User: The target is an HTH marR-type domain-containing protein: MNENIGLQLARAPRIWRAVLDQRLAPLGLTQTRWVTLYHLSHMPDGQPQCDLARAIGVEAPSLVRTLDQLCEQGLVERCPCDQDRRTKRIHLTPKAAPLLEQIETVVSEARQDMLAGIDDNDQQKLNELLTRIEANGQSLLNAEPDTDCD

The starting minibinder is: SLLARLLELRGWILGYLPRLEELSKKDSEDAKSELPLILFRLKFAFKQYKQVFKQMKERGELSPEMEAAAEEFMAAVEARIREFDEVNARHAQ

Backbone model:
């Protein structure tokens, strides 16, 4: 039976995200807040706000609103850089540590459940294939008339 | 590349260790509250480091010298994590 890989690449990530959102909702976290905390915990501390937005893949205004909420909860702080007072760097507070452990646990368990029945060899092959598809797509997006010349 | 990522993660791990050593020697409430966060970051970076190392080994991208150095590094970090876990457990009492 033939399957359209393009349709699978659209459906599977949506279902994956929905499972995570459902399991993380009892922690009182919206999608944007848990995703932001997850990225902050897995990057060096003190990220410039623009770099964080890029890493998450969200627009700056959406990130600002999320960071406001996290600051109100005492989970993050925004600190100006000594060299440029208009640049804000984002720091996790110690209050975030127990919540981050809970997020990590939920994400790890969900991943295990969603990958159930898929052995290590198949998982590795899937990663390789997805990486190749991404590289091909990026190459097509980066192609310009003069990019092959110095 | 996997090598660039491995070296990046090594740098993160080496950056966290001095701070954790500092916090482990203090009895202040600030140190007790900060240590779990830095330890969480170290553990995540180390988990990623081990995963990248495994991928490089499976692809034959490690010289014998690099492989031995990485294994020694991983053993040392593992031992340090156990020490910090013990400190963290004492703080919770």
């Amino acid at each position: 039976m033939n399957e359209n890989i393009g349709l699978q690449l659209a459906r599977a990530p949506r279902i994956w995200r929905a499972v995570l959102d459902q399991r993380l909702a009892p922690l009182g976290l919206t999608q944007t807040r848990w995703v932001t905390l997850y990225h902050l915990s897995h990057m060096p501390d003190g990220q410039p706000q623009c770099d964080l937005a890029r890493a998450i893949g969200v627009e700056a205004p959406s990130l600002v609103r999320t960071l406001d909420q996290l600051c109100e909860q005492g989970l993050v702080e925004r600190c100006p850089c000594d060299q440029d007072r208009r640049t804000k760097r984002i720091h996790l507070t110690p209050k975030a540590a127990p919540l981050l452990e809970q997020i990590e646990t939920v994400v790890s368990e969900a991943r295990q459940d969603m990958l159930a029945g898929i052995d290590d060899n198949d998982q590795q092959k899937l990663n390789e294939l997805l990486t190749r598809i991404e590289a091909n797509g990026q190459s097509l997006l980066n192609a310009e008339p003069d990019t092959d010349c110095d | 590349s996997l090598l660039a990522r491995l070296l990046e993660l090594r740098g993160w791990i080496l950056g966290y260790l001095p701070r954790l050593e500092e916090l482990s020697k203090k009895d202040s409430e600030d140190a007790k509250s900060e240590l779990p966060l830095i330890l969480f970051r170290l553990k995540f970076a180390f988990k990623q480091y081990k995963q990248v190392f495994k991928q490089m080994k499976e692809r034959g991208e490690l010289s014998p010298e690099m492989e031995a150095a990485a294994e020694e590094f991983m053993a040392a970090v593992e031992a340090r994590i156990r020490e910090f876990d013990e400190v963290n457990a004492r703080h919770a009492q």

Expert: All structures and outcomes here are model predictions, and none has been checked by experiment.

User: The first trial is W12Y+K47N. Binder W12, in helix 1, rests against target P44, while K47, in helix 2, forms a salt bridge with target E104 near the like-charged R111. Where does the variant stand against the start in predicted binding?

Expert: Far behind. It cannot be placed reliably on the target, and the paired substitutions cannot be judged separately.

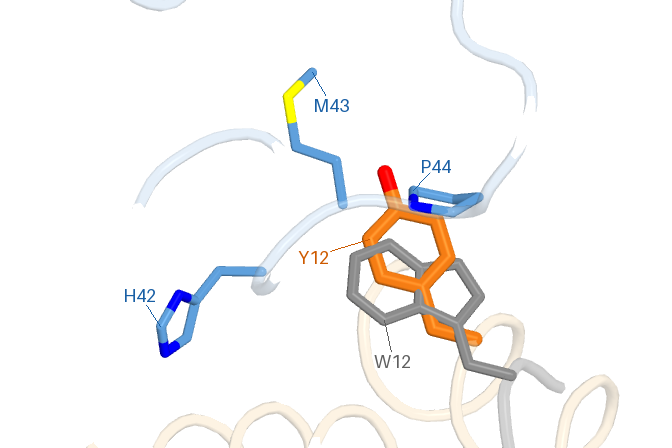
W12Y is shown with the old side chain in gray, the new one in orange, and target H42, M43 and P44 in blue. Each close-up shows one of several predicted models, with close polar atoms joined by dashes; the text counts only contacts that most of the models share.

User: W12R changes only the tryptophan touching target P44. Is this variant expected to bind less or more avidly than the start?

Expert: Less avidly. Its bound position is uncertain, but a broad aromatic ring probably suits the proline better than a flexible, charged chain.

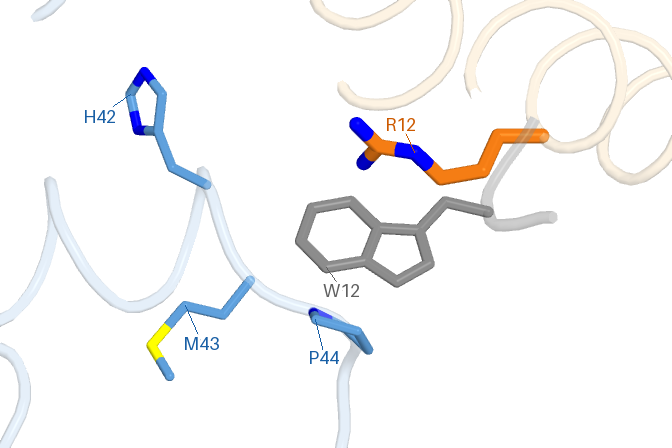
W12R is shown with target H42, M43 and P44.

User: K47I replaces the lysine paired with target E104. Does it favour or disfavour modelled binding?

Expert: It strongly disfavours it, so the start remains the running best. No dependable complex emerges. The cause could be the lost charge or isoleucine's branched shape.

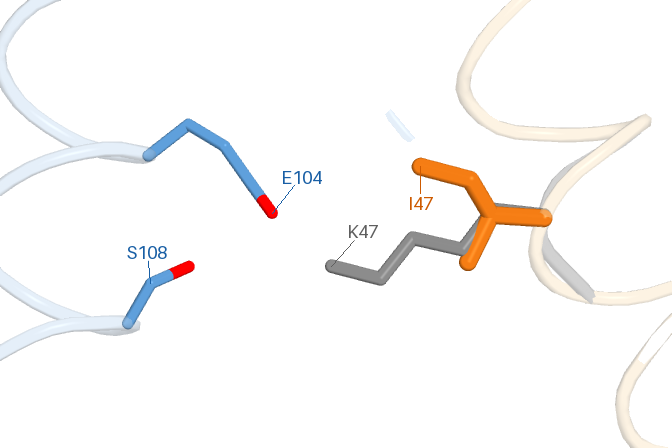
K47I is overlaid on the earlier design's pose beside target E104 and S108.

User: F44V shrinks a helix 2 residue that lies against target H42. Is the variant predicted to bind more strongly?

Expert: Yes, much more strongly, and it becomes the running best. V44 still meets H42, and binder K47 gains a hydrogen bond to target S108, although binder E58 nears the like-charged target D120. The smaller side chain may let the helix settle closer.

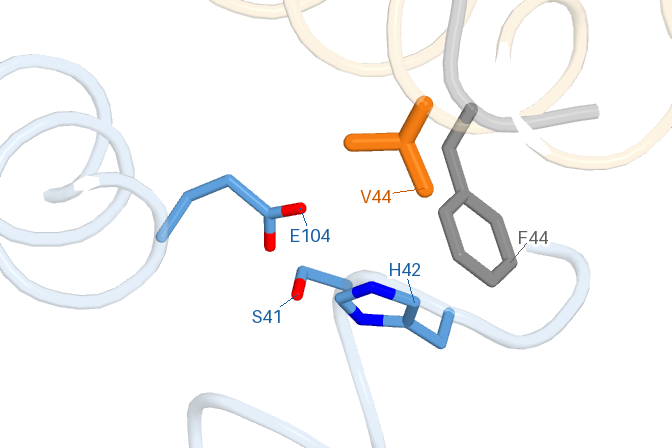
F44V is shown with target S41, H42 and E104.

User: F40L+V44E alters that valine beside target H42, along with binder F40, which contacts target S41, L100, E101 and E104. Is this a stronger or weaker predicted binder than the running best?

Expert: Far weaker, with no trustworthy placement. Leucine may underfill the site and glutamate may repel target E104, but this trial isolates neither effect.

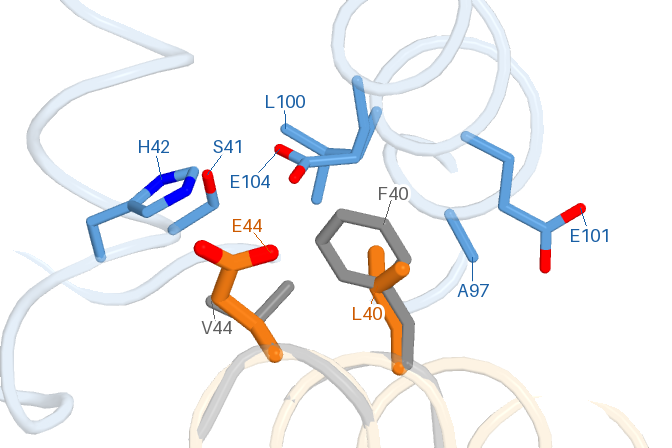
F40L+V44E is overlaid on the earlier design's pose beside target S41, H42, L100, E101 and E104.

User: Binder R41 hydrogen-bonds to the backbone of target L40 and M43 and lies against D45, forming a salt bridge. Does predicted binding survive R41I intact?

Expert: No, it weakens sharply. I41 only grazes target L92, and binder F40 loses target S41. A new hydrogen bond from binder Y16 to the target D45 backbone apparently cannot replace arginine's polar network.

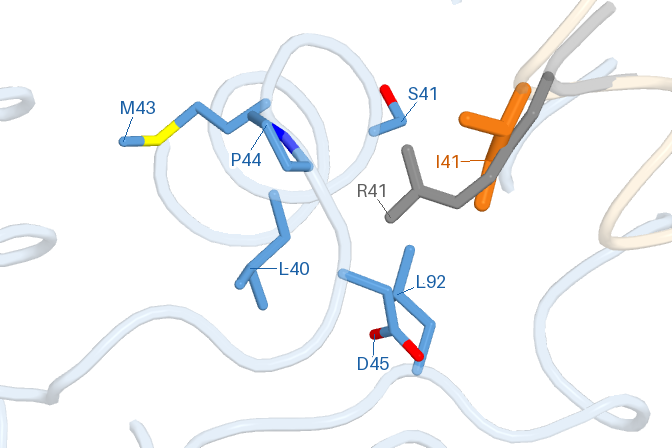
R41I is shown with target L40, M43, D45 and L92.

User: K47I returns on the F44V background, where the lysine reaches both target E104 and S108. Where does its computed binding stand relative to the running best?

Expert: Far behind, again without a reliable bound arrangement. Valine at binder position 44 does not seem to make isoleucine tolerable here.

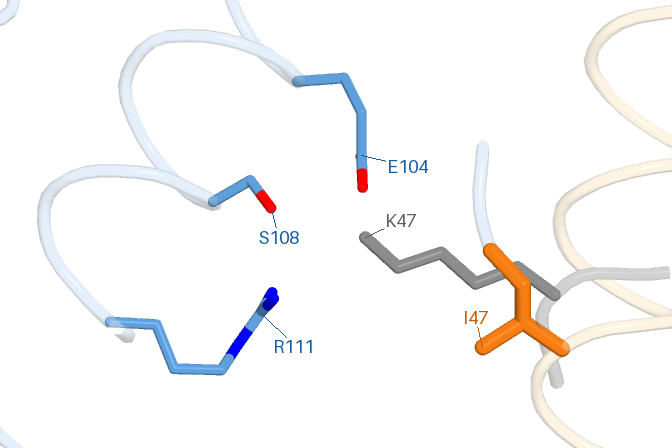
K47I is shown with target E104, S108 and R111.

User: P36R replaces a helix 2 proline that just brushes target A97 and E101. Is binding predicted to be less or more avid?

Expert: More avid, and P36R joins F44V in the running best. R36 lies along target A97 and P98 and forms a salt bridge with E101, while binder L37 also gains A97. Arginine's reach and charge probably help, and removing proline may steady the helix.

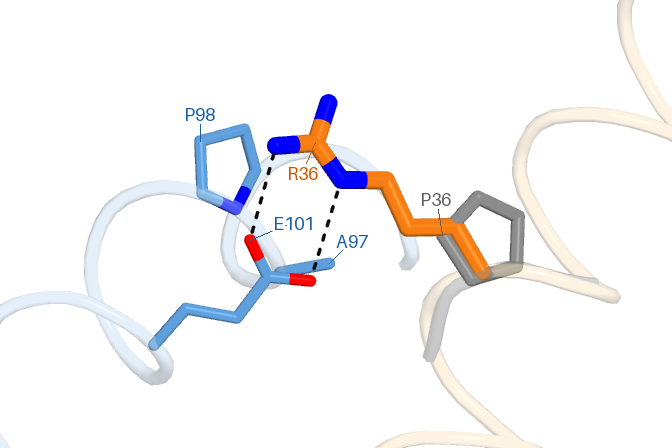
P36R is shown with target A97, P98 and E101.

User: R41M removes the arginine that still touches target D45 and bonds to the L40 and M43 backbone. Does that favour or disfavour predicted binding?

Expert: It disfavours it heavily. M41 contacts target S41 and L92, and binder W12 picks up target H42. Like isoleucine, methionine cannot donate side-chain hydrogen bonds, which likely explains both losses.

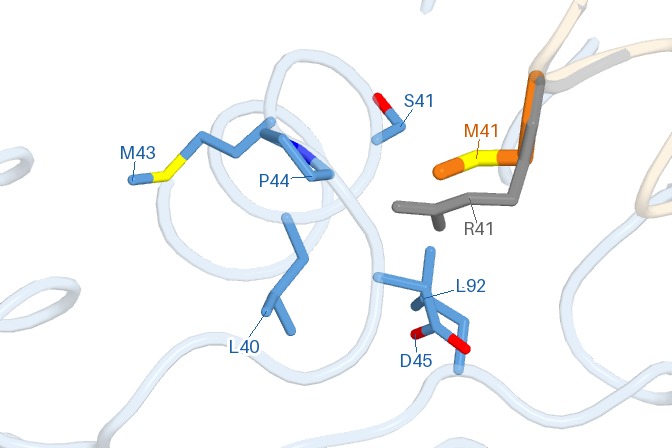
R41M is shown with target L40, S41, M43, D45 and L92.

User: F40Y adds a hydroxyl to the ring nestled among target S41, L100, E101 and E104. Is the variant predicted to bind more strongly?

Expert: No, it appears to bind more weakly. Y40 keeps those neighbours and adds hydrogen bonds to S41 and E104, so the contacts do not explain the decline. Stripping water from the hydroxyl may cost more than the bonds repay.

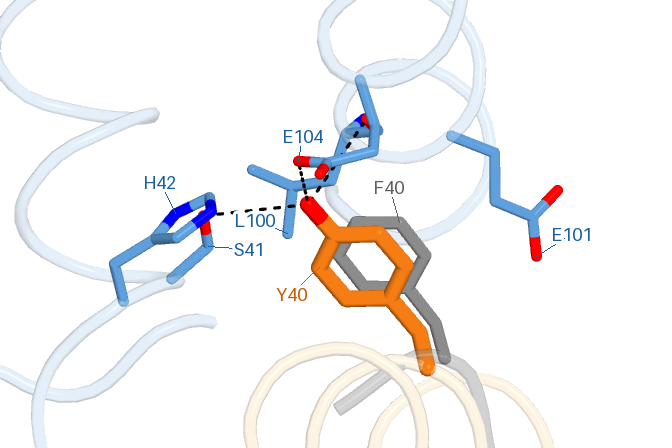
F40Y is shown with target S41, L100, E101 and E104.

User: K47M+E58D changes the lysine bonded to target E104 and S108, plus a helix 2 glutamate that skims target Q124. Is it a stronger or weaker binder in the predictions?

Expert: Neither, it is about on par, and the running best is unchanged. M47 only brushes target H42 and E104, and D58 remains marginal at Q124. Unless E58D compensates, the salt bridge is dispensable, suggesting that isoleucine's trouble is its branching near the backbone.

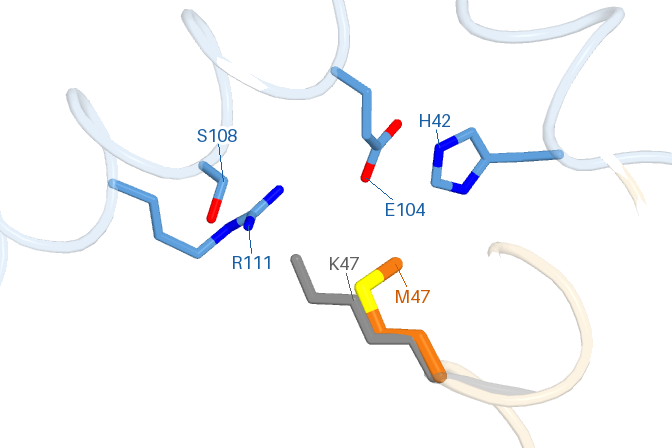
K47M is shown with target H42, E104, S108 and R111.

User: F40M puts a flexible chain where the ring meets target S41, L100, E101 and E104. Does modelled binding survive intact?

Expert: No, it weakens greatly. M40 loses E104 while keeping the others, and probably fills this space less well than a flat, rigid ring.

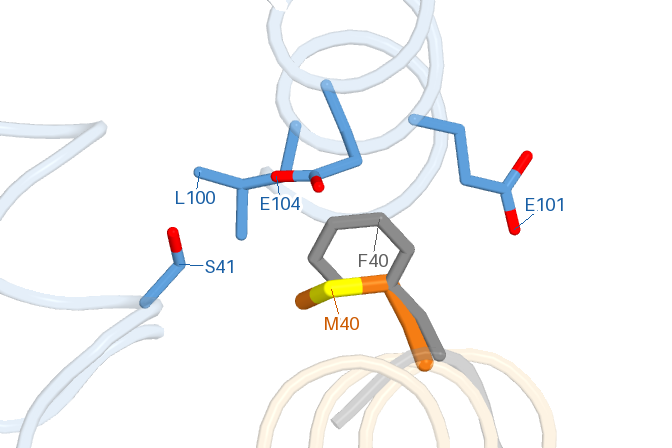
F40M is shown with target S41, L100, E101 and E104.

User: Binder R36 touches target A97 and P98 and pairs with E101, while binder L37 covers target L92, T93, P94 and A97. Where does R36L+L37Y stand in predicted binding?

Expert: Far behind the running best. L36 lacks the salt bridge, Y37 loses target T93, and binder R41 loses its bond to target L40 and its contact with D45. Lost charge, added bulk or both could be responsible.

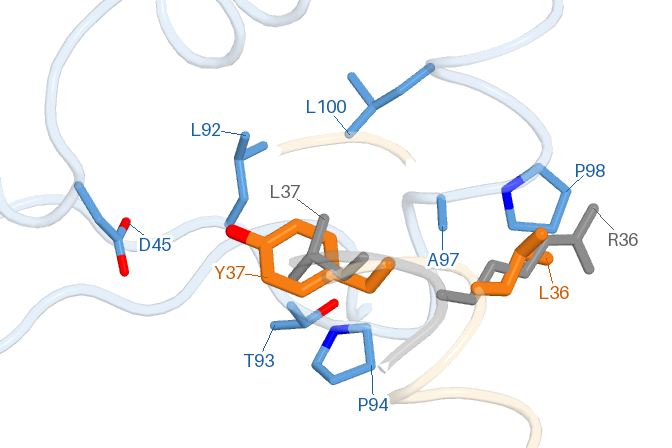
R36L+L37Y is shown with target D45, L92, T93, P94, A97 and P98.

User: S33A+E58Y changes two helix 2 residues that hardly reach target P94 and Q124, respectively. Is the variant expected to bind less or more avidly?

Expert: More avidly, and both substitutions enter the running best. A33 stays at the fringe of P94, but Y58 settles against target Q124 and K125, and binder K54 gains contact with Q124. Tyrosine may help by adding surface and removing a charge near target D120, while alanine may stabilise the helix. Neither can be credited alone.

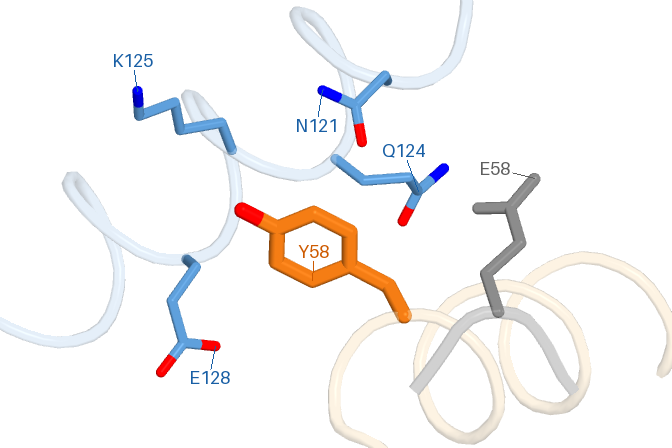
E58Y is shown with target N121, Q124, K125 and E128.

User: On this new background, binder F40 still sits among target S41, L100, E101 and E104. Does F40Y favour or disfavour computed binding here?

Expert: It disfavours it again, despite hydrogen bonds to S41 and E104 and a new contact between binder Y58 and target E128. The repeat supports a preference for a nonpolar ring.

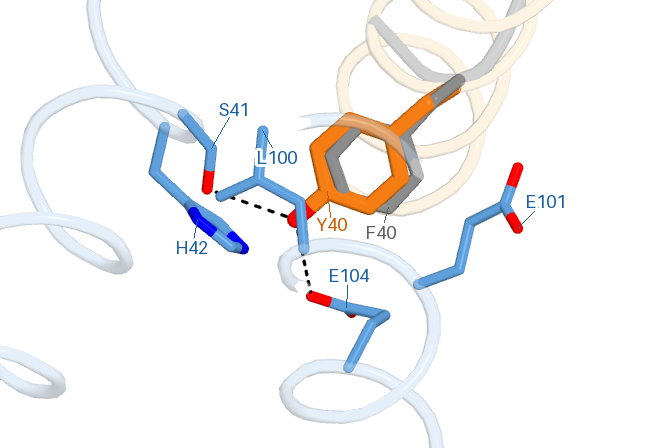
F40Y is shown with target S41, H42, L100, E101 and E104.

User: V44H replaces the valine resting on target H42. Is the variant predicted to bind more strongly?

Expert: No, more weakly. H44 touches and hydrogen-bonds to target H42 and E104, but binder K47 loses its bond to target S108. That bond is also absent with phenylalanine at 44, suggesting that rings crowd this spot.

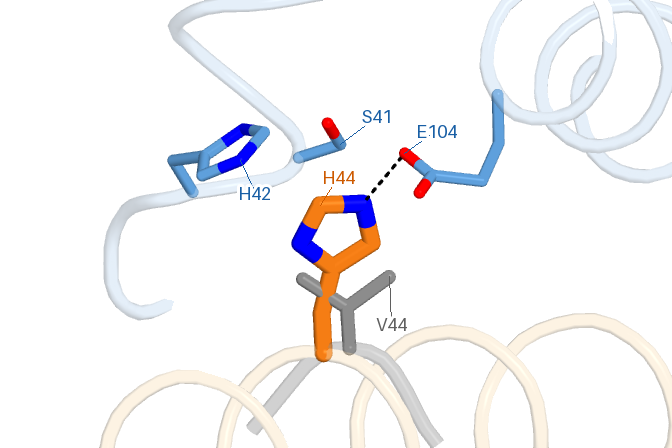
V44H is shown with target S41, H42 and E104.

User: Which design is best overall?

Expert: The one carrying S33A+P36R+F44V+E58Y, which ranks far above the start and has a confidently predicted interface: SLLARLLELRGWILGYLPRLEELSKKDSEDAKAELRLILFRLKVAFKQYKQVFKQMKYRGELSPEMEAAAEEFMAAVEARIREFDEVNARHAQ

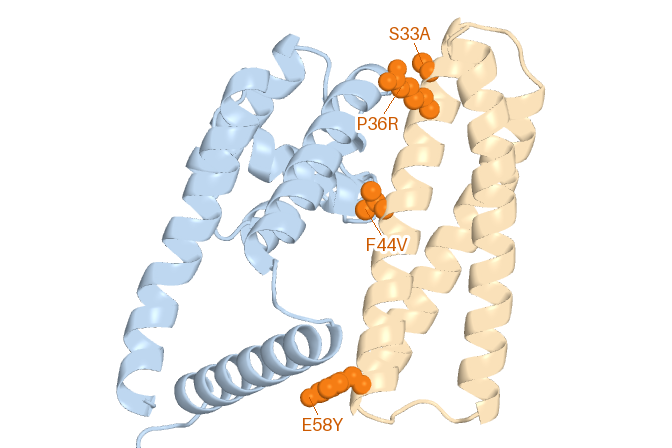
The whole final complex is shown with the target pale blue, the binder pale orange, and side chains that differ from the start as orange spheres.

User: What does this target want from a binder?

Expert: The predictions favour an interface carried by helix 2, supported by W12 from helix 1 against target M43 and P44. At its centre, the binder offers phenylalanine at 40 to target S41, L100, E101 and E104, arginine at 41 to the target L40 and M43 backbone, and a compact valine at 44 to target H42.

Around that core, they favour arginine at binder position 36 for target E101, with leucine retained at 37. Position 47 seems to suit a long, unbranched side chain. Tyrosine at 58, favoured together with alanine at 33, extends the interface over target Q124 and K125, near salt bridges from binder K54 and R59 to target D120 and E128, respectively.

On the binder, the predictions argue against arginine at 12, tyrosine or methionine at 40, hydrophobic replacements at 41, rings at 44 and isoleucine at 47. At 40 and 44, fit appears to matter more than extra hydrogen bonds.